The target was an Asp23/Gls24 family envelope stress response protein from Curtobacterium: MSPRSPRRVRCATAVPRSLHYGVAVPSYRVTLAVGALAAGTTPDAVLPEAARLVAELTVVEAKDVQLLRGVPCAVIRYDAPSDEIAEAVAEHTVDGLAGVVEVRSAAVTRRDGARWTPVR

The starting binder was this nanobody: QVQLQESGGGLVQAGGSLRLSCAASGTISSNYRRGWYRQAPGKERELVAGIRSNGNTRYADSVKGRFTISRDNAKNTVYLQMNSLKPEDTAVYYCAVLEIYIGPRKGIYIYWGQGTQVTVSS

Folding the sequences together gives this model.
């Protein structure tokens, strides 16, 4: 049943984004600096494959390509309950990209309000 | 359900060594990561060392060359050999198991040990 009190959801008392059931689901981002493409891989396939690999484990919130200091990066934002889980998601993604593209680095950041804090 | 028991922590002088053990009871999935994390007062918990079901290992930069993770599958146990200990290594050390599932049960499930104190005096 249904409809019951402002349990949780509610809404009600000025609940900041972070206070559903007392805690919001944390948001993370993996930034994958990409290098050489494997034979048969087109550049436009990299981001979709990275996002698919994250989606095997958790919710993908957004995906983007960014050029950071001249290096193309696949950037995937996703949910995880903790830093440890978030890092495991990133590691799974890097593993799955073997045979698709060289991953030069993988940086995981956690959303802390308006900032993205390095996890490792 | 997985249960974890750490042992091997204690007090040691700088430059010394300790070996931590983490025995697991219960069945762990074939796709797993096991590892050691640590948390010092006033700091966030950080990964120290990990080993995956395929045998690949990973280390925090601050411990590379000094710490070694290993496993004994027959005893369902992972170890952390800690050499050349520094006061900065003082923390509560936790072992963890992450089980990874793809498909209908997709997700990552994490189990923590109770923690063991490591204190390195100068």
């Amino acid at each position: 049943m249904s409809p019951r009190s402002p349990r949780r959801v509610r809404c009600a008392t000025a609940v900041p984004r972070s206070l559903h059931y007392g805690v919001a689901v944390p948001s993370y981002r993996v930034t994958l600096a990409v290098g050489a493409l494997a034979a048969g891989t087109t550049p436009d396939a990299v981001l979709p494959e990275a996002a698919r690999l994250v989606a095997e484990l958790t919710v993908v919130e957004a995906k983007d390509v960014q050029l950071l200091r001249g290096v193309p990066c696949a950037v995937i934002r996703y949910d995880a309950p903790s830093d440890e889980i978030a890092e495991a998601v990133a590691e799974h993604t890097v593993d799955g990209l073997a045979g698709v593209v060289e991953v030069r680095s993988a940086a995981v950041t956690r959303r802390d309000g308006a900032r993205w804090t390095p996890v490792r | 359900q997985v249960q974890l028991q750490e042992s091997g922590g204690g007090l040691v002088q700088a430059g010394g060594s300790l070996r931590l053990s983490c025995a697991a009871s219960g069945t762990i999935s074939s796709n797993y990561r096991r590892g050691w994390y640590r948390q010092a007062p006033g700091k966030e918990r950080e990964l120290v060392a990990g080993i995956r079901s395929n045998g690949n290992t990973r280390y925090a930069d601050s411990v590379k060359g000094r710490f070694t993770i290993s496993r004994d599958n027959a005893k369902n146990t992972v170890y952390l050999q800690m050499n050349s200990l520094k006061p900065e290594d003082t923390a509560v050390y936790y072992c963890a198991v992450l089980e990874i599932y793809i498909g209908p049960r997709k997700g990552i499930y994490i189990y923590w040990g109770q923690g063991t104190q490591v204190t390195v005096s100068s």

The site was largely helical, with a hydrophobic patch (target Leu57, Ile85, Ala88 and Val89) beside an acidic stripe (Glu84, Glu87, Glu91 and Asp95). The nanobody covered the patch with CDR3 isoleucines and met the stripe with arginines. Numbering is sequential along each chain and follows no antibody scheme, and all swaps were in the nanobody. Every structure and effect on binding described here was computed, not measured.

## Variant 1: positions 106 and 108

The swaps p.Lys106His and p.Ile108Tyr altered CDR3. The lysine had hydrogen-bonded to the backbone of target Ala55 and leaned on Glu56, while the isoleucine sat in the hydrophobic patch. Predicted recognition of the target was poorer than in the starting design. No reliable pose emerged, though tyrosine may have been too bulky for the patch.

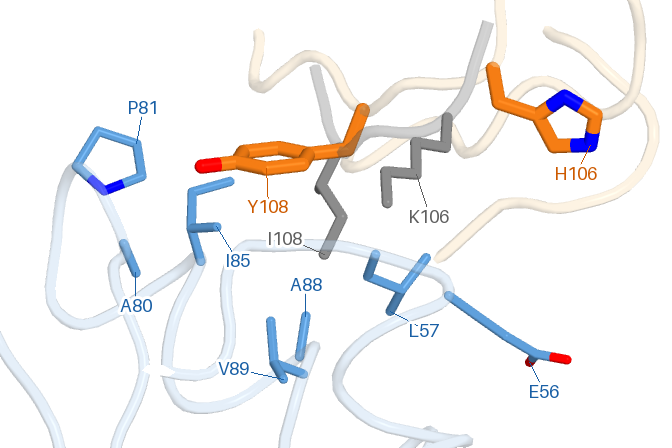
Swaps p.Lys106His and p.Ile108Tyr overlaid on the earlier pose near target Glu56, Leu57 and Ile85, with old side chains gray, new ones orange and target residues blue. In every panel, a dashed line is a polar contact in that particular model; the text follows the consensus of the predictions, so the two can differ.

## Variant 2: position 98

In CDR3, p.Leu98Tyr replaced a leucine that grazed target Glu84, Ile85 and Ala88. The variant showed poorer predicted binding than the starting design. Its placement was uncertain; perhaps those light contacts left no room for a ring.

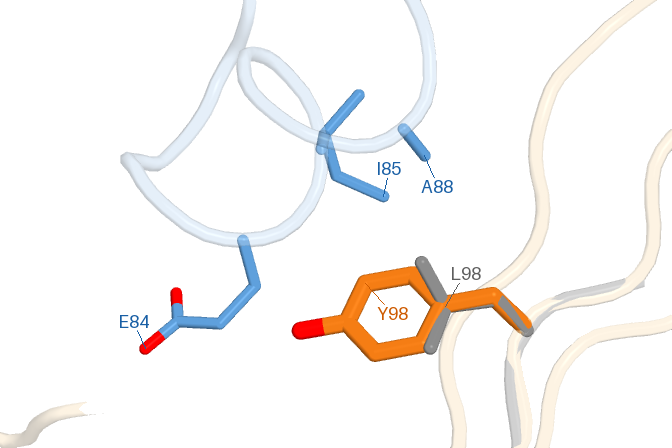
Swap p.Leu98Tyr overlaid on the earlier pose, beside target Glu84, Ile85 and Ala88.

## Variant 3: position 33

In CDR1, p.Arg33Phe replaced an arginine salt-bridged to target Glu91 and Asp95. By the model's account, this likely diminished binding. There was no dependable pose, but phenylalanine cannot pair with carboxylates, so the lost charge probably mattered.

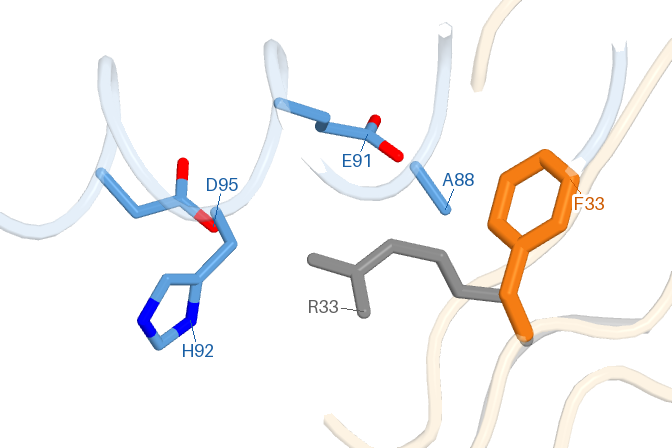
Swap p.Arg33Phe overlaid on the earlier pose, near target Glu91 and Asp95.

## Variant 4: position 52

In CDR2, p.Arg52Tyr replaced an arginine that lay against target Glu91 and paired with Asp95. When it was introduced into the starting design, predicted binding declined. The geometry was unresolved, although an aromatic ring plausibly suited this acidic spot poorly.

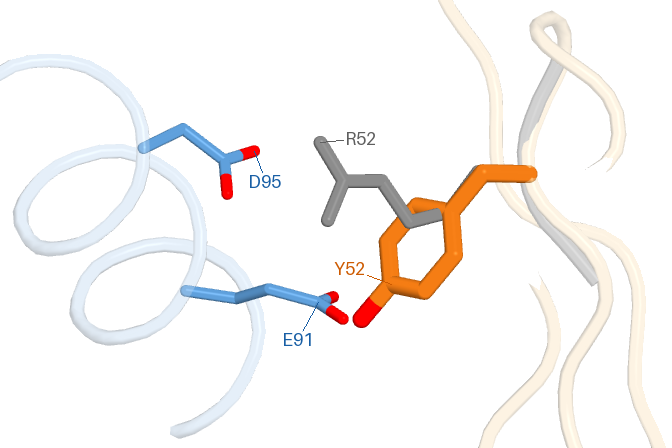
Swap p.Arg52Tyr overlaid on the earlier pose, beside target Glu91 and Asp95.

## Variant 5: positions 52 and 109

Here p.Arg52Asn replaced the same arginine, and p.Tyr109Asp changed a CDR3 tyrosine with no lasting target contact. Predicted recognition was greatly improved over the starting design, making this the current lead.

Asn52 only brushed target Glu91 and Asp95, whereas Asp109 formed a salt bridge with target Arg10. Engaging the basic N-terminal segment may have outweighed the lost bridge, though this variant could not separate the swaps.

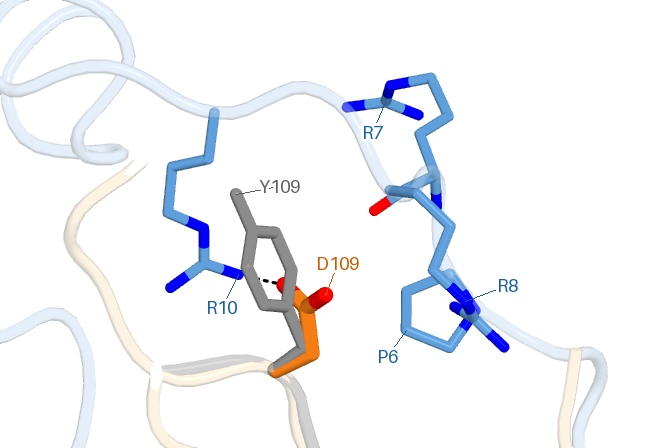
Swap p.Tyr109Asp near target Arg8 and Arg10, with the old binder overlaid on the new pose.

## Variant 6: position 100

In CDR3, p.Ile100Tyr replaced an isoleucine resting on target Leu57. The variant showed much better predicted binding and became the current lead.

Tyr100 reached both Leu57 and Ala88 of the target, suggesting that the ring covered more of the patch. Nanobody Arg33 gained a bridge to target Glu87 but stopped packing against Glu91, and nanobody Arg58 came near the like charge of target Arg120.

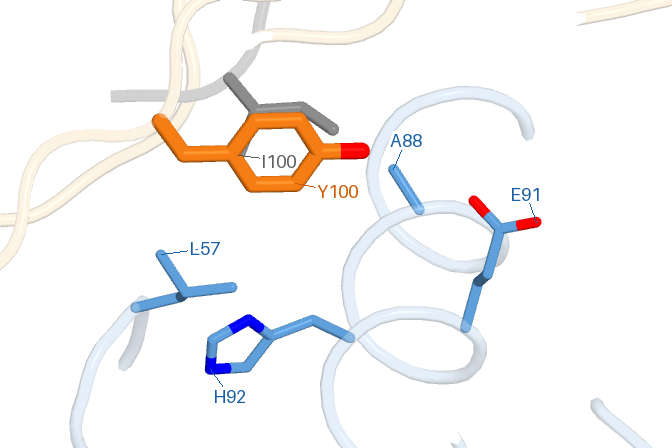
Swap p.Ile100Tyr with target Leu57, Ala88, Glu91 and His92.

## Variant 7: positions 52 and 109

Next came p.Asn52Met and p.Asp109Asn. In the current lead, Asn52 grazed target Asp95, while Asp109 packed and paired with target Arg8 and hydrogen-bonded to the Val9 backbone. The model indicated that the pair likely diminished binding greatly. No trustworthy pose resulted, but neutralizing Asp109 would have removed its salt bridge.

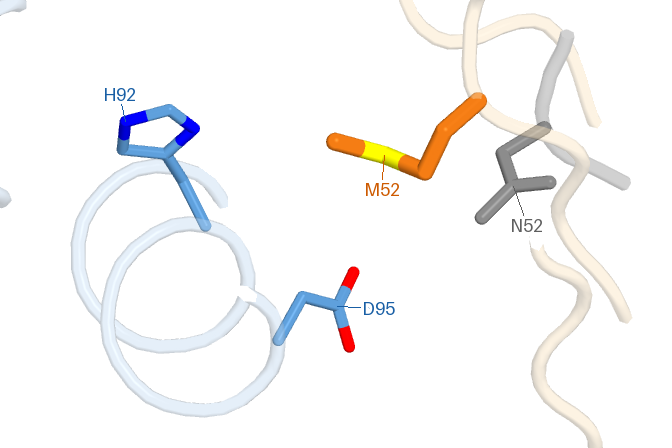
Swap p.Asn52Met with target His92 and Asp95.

## Variant 8: positions 105 and 107

The swaps p.Arg105Tyr and p.Gly107Lys replaced an arginine with a backbone hydrogen bond to target Arg10 and a glycine that skimmed Arg10 and Leu57. With both introduced into the current lead, predicted binding declined steeply.

Neither new residue held a contact. The nanobody shifted, pressing its Leu98 onto the patch while its Lys106 lost a hydrogen bond to target Thr58 and its Ile108 left target Ala88. The loop may have needed glycine's flexibility.

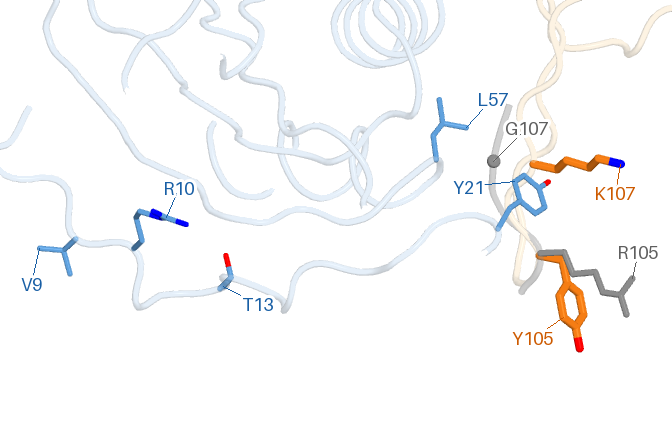
Swaps p.Arg105Tyr and p.Gly107Lys near target Arg10 and Leu57.

## Variant 9: positions 52 and 58

This variant combined p.Asn52Tyr, beside target Asp95, with p.Arg58Lys, at a CDR2 arginine bridging target Glu87 and Glu91. Predicted recognition was far poorer than in the current lead. The complex could not be placed reliably. Tyrosine had already fared badly at 52, and lysine may have spanned two carboxylates less well than arginine.

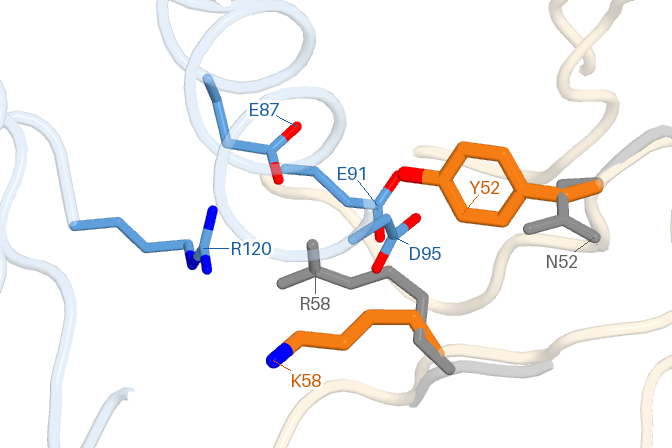
Swaps p.Asn52Tyr and p.Arg58Lys overlaid on the earlier pose, near target Glu87, Glu91 and Asp95.

## Variant 10: position 109

On its own, p.Asp109Gly removed the side chain paired with target Arg8. The variant showed much poorer predicted binding than the current lead. Although it gave no firm pose, it isolated Asp109 as important, probably for its charge, though glycine could also have loosened the loop.

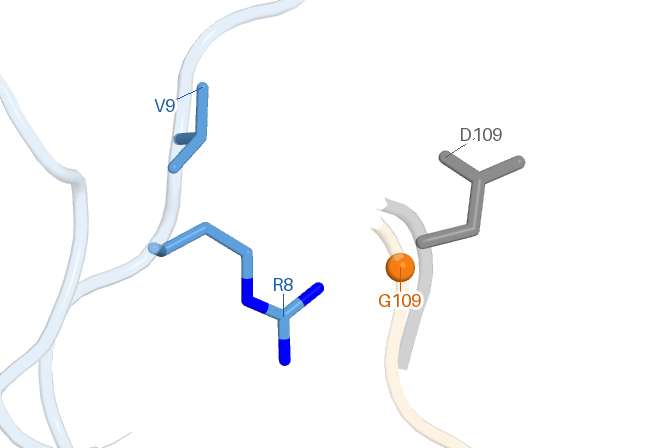
Swap p.Asp109Gly with target Arg8 and Val9.

## Variant 11: positions 104 and 105

The swaps p.Pro104Asn and p.Arg105Gln replaced a proline without a stable partner and the arginine hydrogen-bonded to target Arg10. According to the model, they likely had no effect on binding, and the current lead stayed.

In a shifted pose, Asn104 brushed target Thr13 and Ala14, and Gln105 brushed Val15 and Arg17. This stretch of CDR3 seemed fairly tolerant.

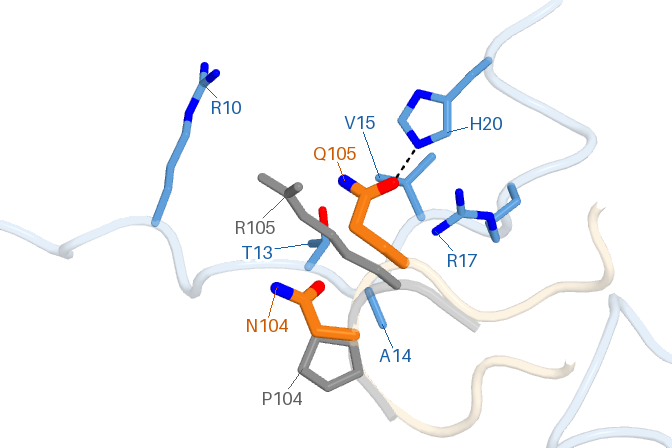
Swaps p.Pro104Asn and p.Arg105Gln near target Thr13, Ala14, Val15 and Arg17.

## Variant 12: positions 100 and 109

The reversion p.Tyr100Ile removed the ring from target Leu57 and Ala88, while p.Asp109Glu lengthened the acid facing Arg8. When both entered the current lead, predicted binding fell sharply.

The pose moved, with Ile100 keeping only target Leu57 and Glu109 pairing with target Arg10. Nanobody Arg33 and Arg58 both lost target Glu87, although Arg33 regained Asp95. A negative charge at 109 was apparently insufficient, but either swap could have been responsible.

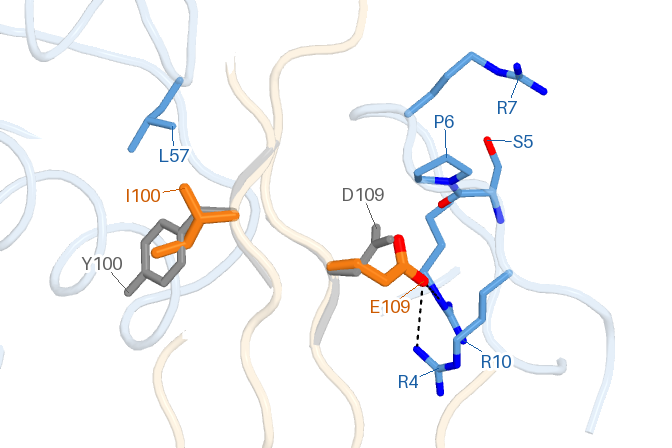
Swaps p.Tyr100Ile and p.Asp109Glu near target Arg10 and Leu57, with the old binder overlaid on the new pose.

## Variant 13: position 52

The single swap p.Asn52Pro replaced the asparagine lightly touching target Asp95. Predicted recognition was far poorer than in the current lead.

Pro52 found no partner, and the nanobody shifted, losing the bonds from its Arg33 to target Glu87 and its Lys106 to target Thr58. Proline may have distorted the CDR2 backbone.

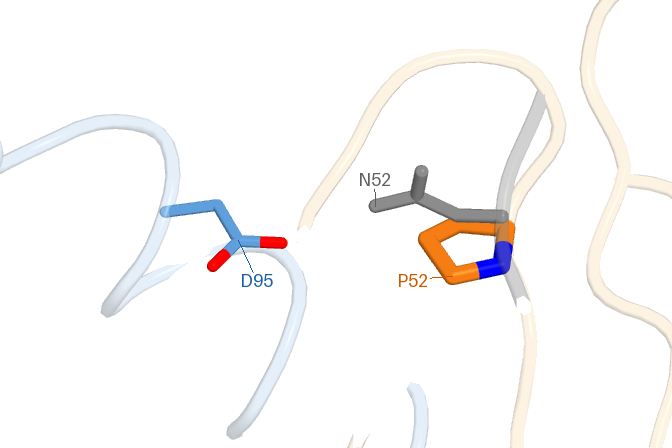
Swap p.Asn52Pro with target Asp95.

## Variant 14: positions 52 and 105

Here p.Asn52Arg restored the original residue near target Asp95, and p.Arg105Pro replaced the arginine bonded to target Arg10. The variant showed better predicted binding and became the current lead.

In the adjusted pose, Arg52 bridged to target Asp95 and Pro105 rested against target Pro16. Nanobody Arg33 again lay against target Glu91, and nanobody Arg58 no longer sat near target Arg120. Better charge pairing and a stiffer loop could both have contributed.

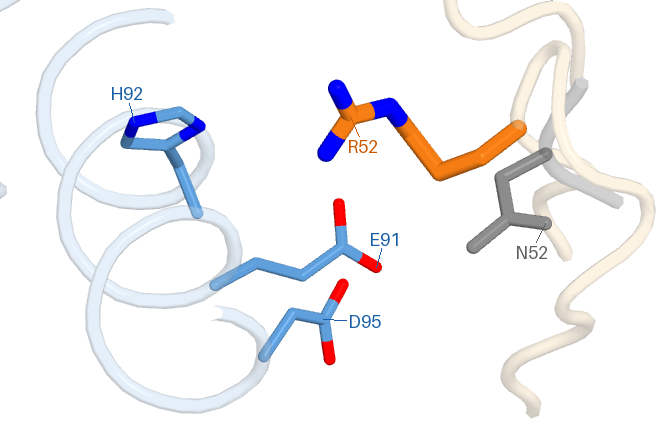
Swap p.Asn52Arg with target Glu91, His92 and Asp95.

## Variant 15: positions 98 and 108

The swaps p.Leu98Phe and p.Ile108Tyr replaced a leucine grazing target Ala88 and an isoleucine seated on Leu57, Ile85 and Ala88. The model suggested that they likely weakened binding severely relative to the current lead. No credible pose emerged, but crowding would fit the earlier results with rings at these positions.

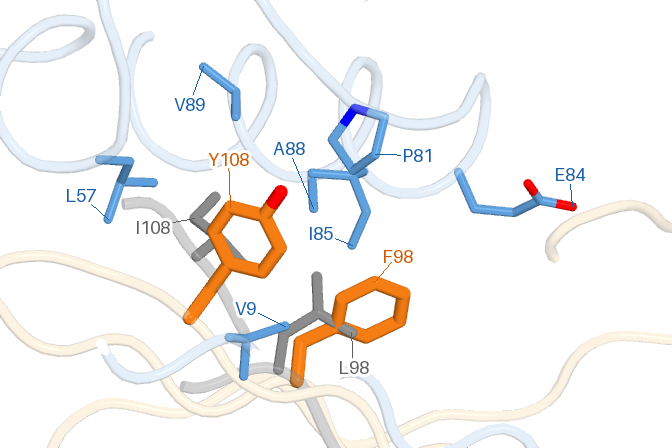
Swaps p.Leu98Phe and p.Ile108Tyr near target Leu57, Ile85 and Ala88.

## Variant 16: positions 33 and 101

With p.Arg33Lys and p.Tyr101Glu, the changes fell on an arginine bridging target Glu87 and Glu91 and a tyrosine skimming Glu56 and Leu57. On their introduction into the current lead, predicted binding dropped greatly.

The pose shifted, and Lys33 held only target Glu91, while Glu101 paired with target Arg10. The new bridge seemingly could not offset the loss of arginine's two-acid grip, the ring, or both.

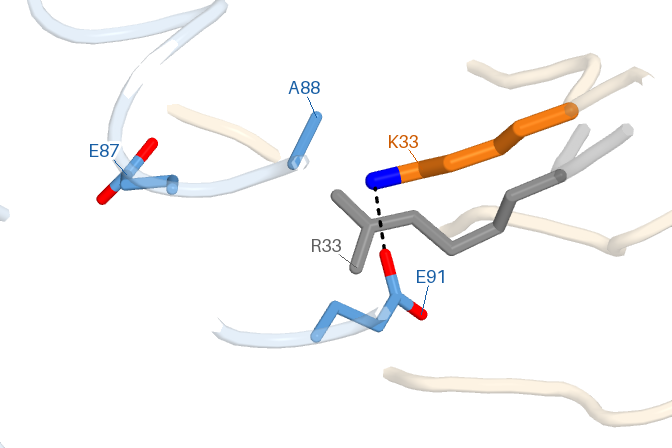
Swap p.Arg33Lys with target Glu87, Ala88 and Glu91.

## Variant 17: positions 107 and 108

The swaps p.Gly107Tyr and p.Ile108Leu changed the glycine grazing target Leu57 and the isoleucine in the patch. Predicted recognition was much poorer than in the current lead.

Tyr107 made no lasting contact, and Leu108 kept only target Ile85. The shifted nanobody gained contacts through Arg52 and Leu98 but lost others through Arg33, Arg58 and Lys106. Either glycine's compactness or isoleucine's branching may have been needed to seat the loop.

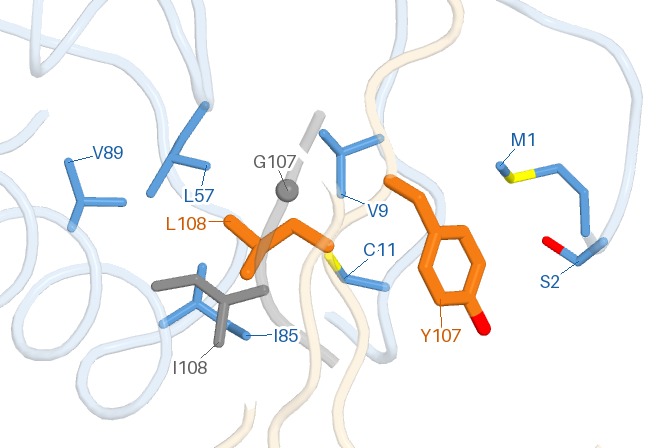
Swaps p.Gly107Tyr and p.Ile108Leu near target Leu57, Ile85 and Val89.

## The final design and what the predictions favored

Variant 14 was best overall, with far better predicted binding than the start. It carried p.Ile100Tyr, p.Arg105Pro and p.Tyr109Asp: QVQLQESGGGLVQAGGSLRLSCAASGTISSNYRRGWYRQAPGKERELVAGIRSNGNTRYADSVKGRFTISRDNAKNTVYLQMNSLKPEDTAVYYCAVLEYYIGPPKGIDIYWGQGTQVTVSS

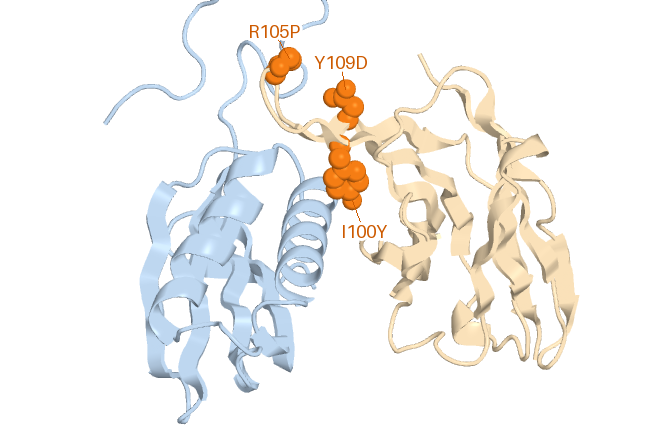
The final complex, with the target pale blue, the nanobody pale orange and side chains differing from the start as orange spheres.

The predictions favored a hydrophobic center flanked by complementary charges. Nanobody Tyr100, Ile102, Ile108 and Ile110 covered the patch around target Leu57 and Ile85, while nanobody Lys106 held the neighboring target backbone. Arginines at 33, 45, 52 and 58 matched the acidic stripe, with framework Tyr37 and Trp112 against target Glu84. The clearest single-swap evidence supported arginine at 33, tyrosine at 100 and aspartate at 109, although that aspartate's bridge was not among the final pose's contacts.

The predictions disfavored tyrosine or proline at 52 and rings at 98. On the evidence of paired swaps only, they also argued against enlarging Gly107, reshaping Ile108, or using lysine in place of arginine at 33 or 58.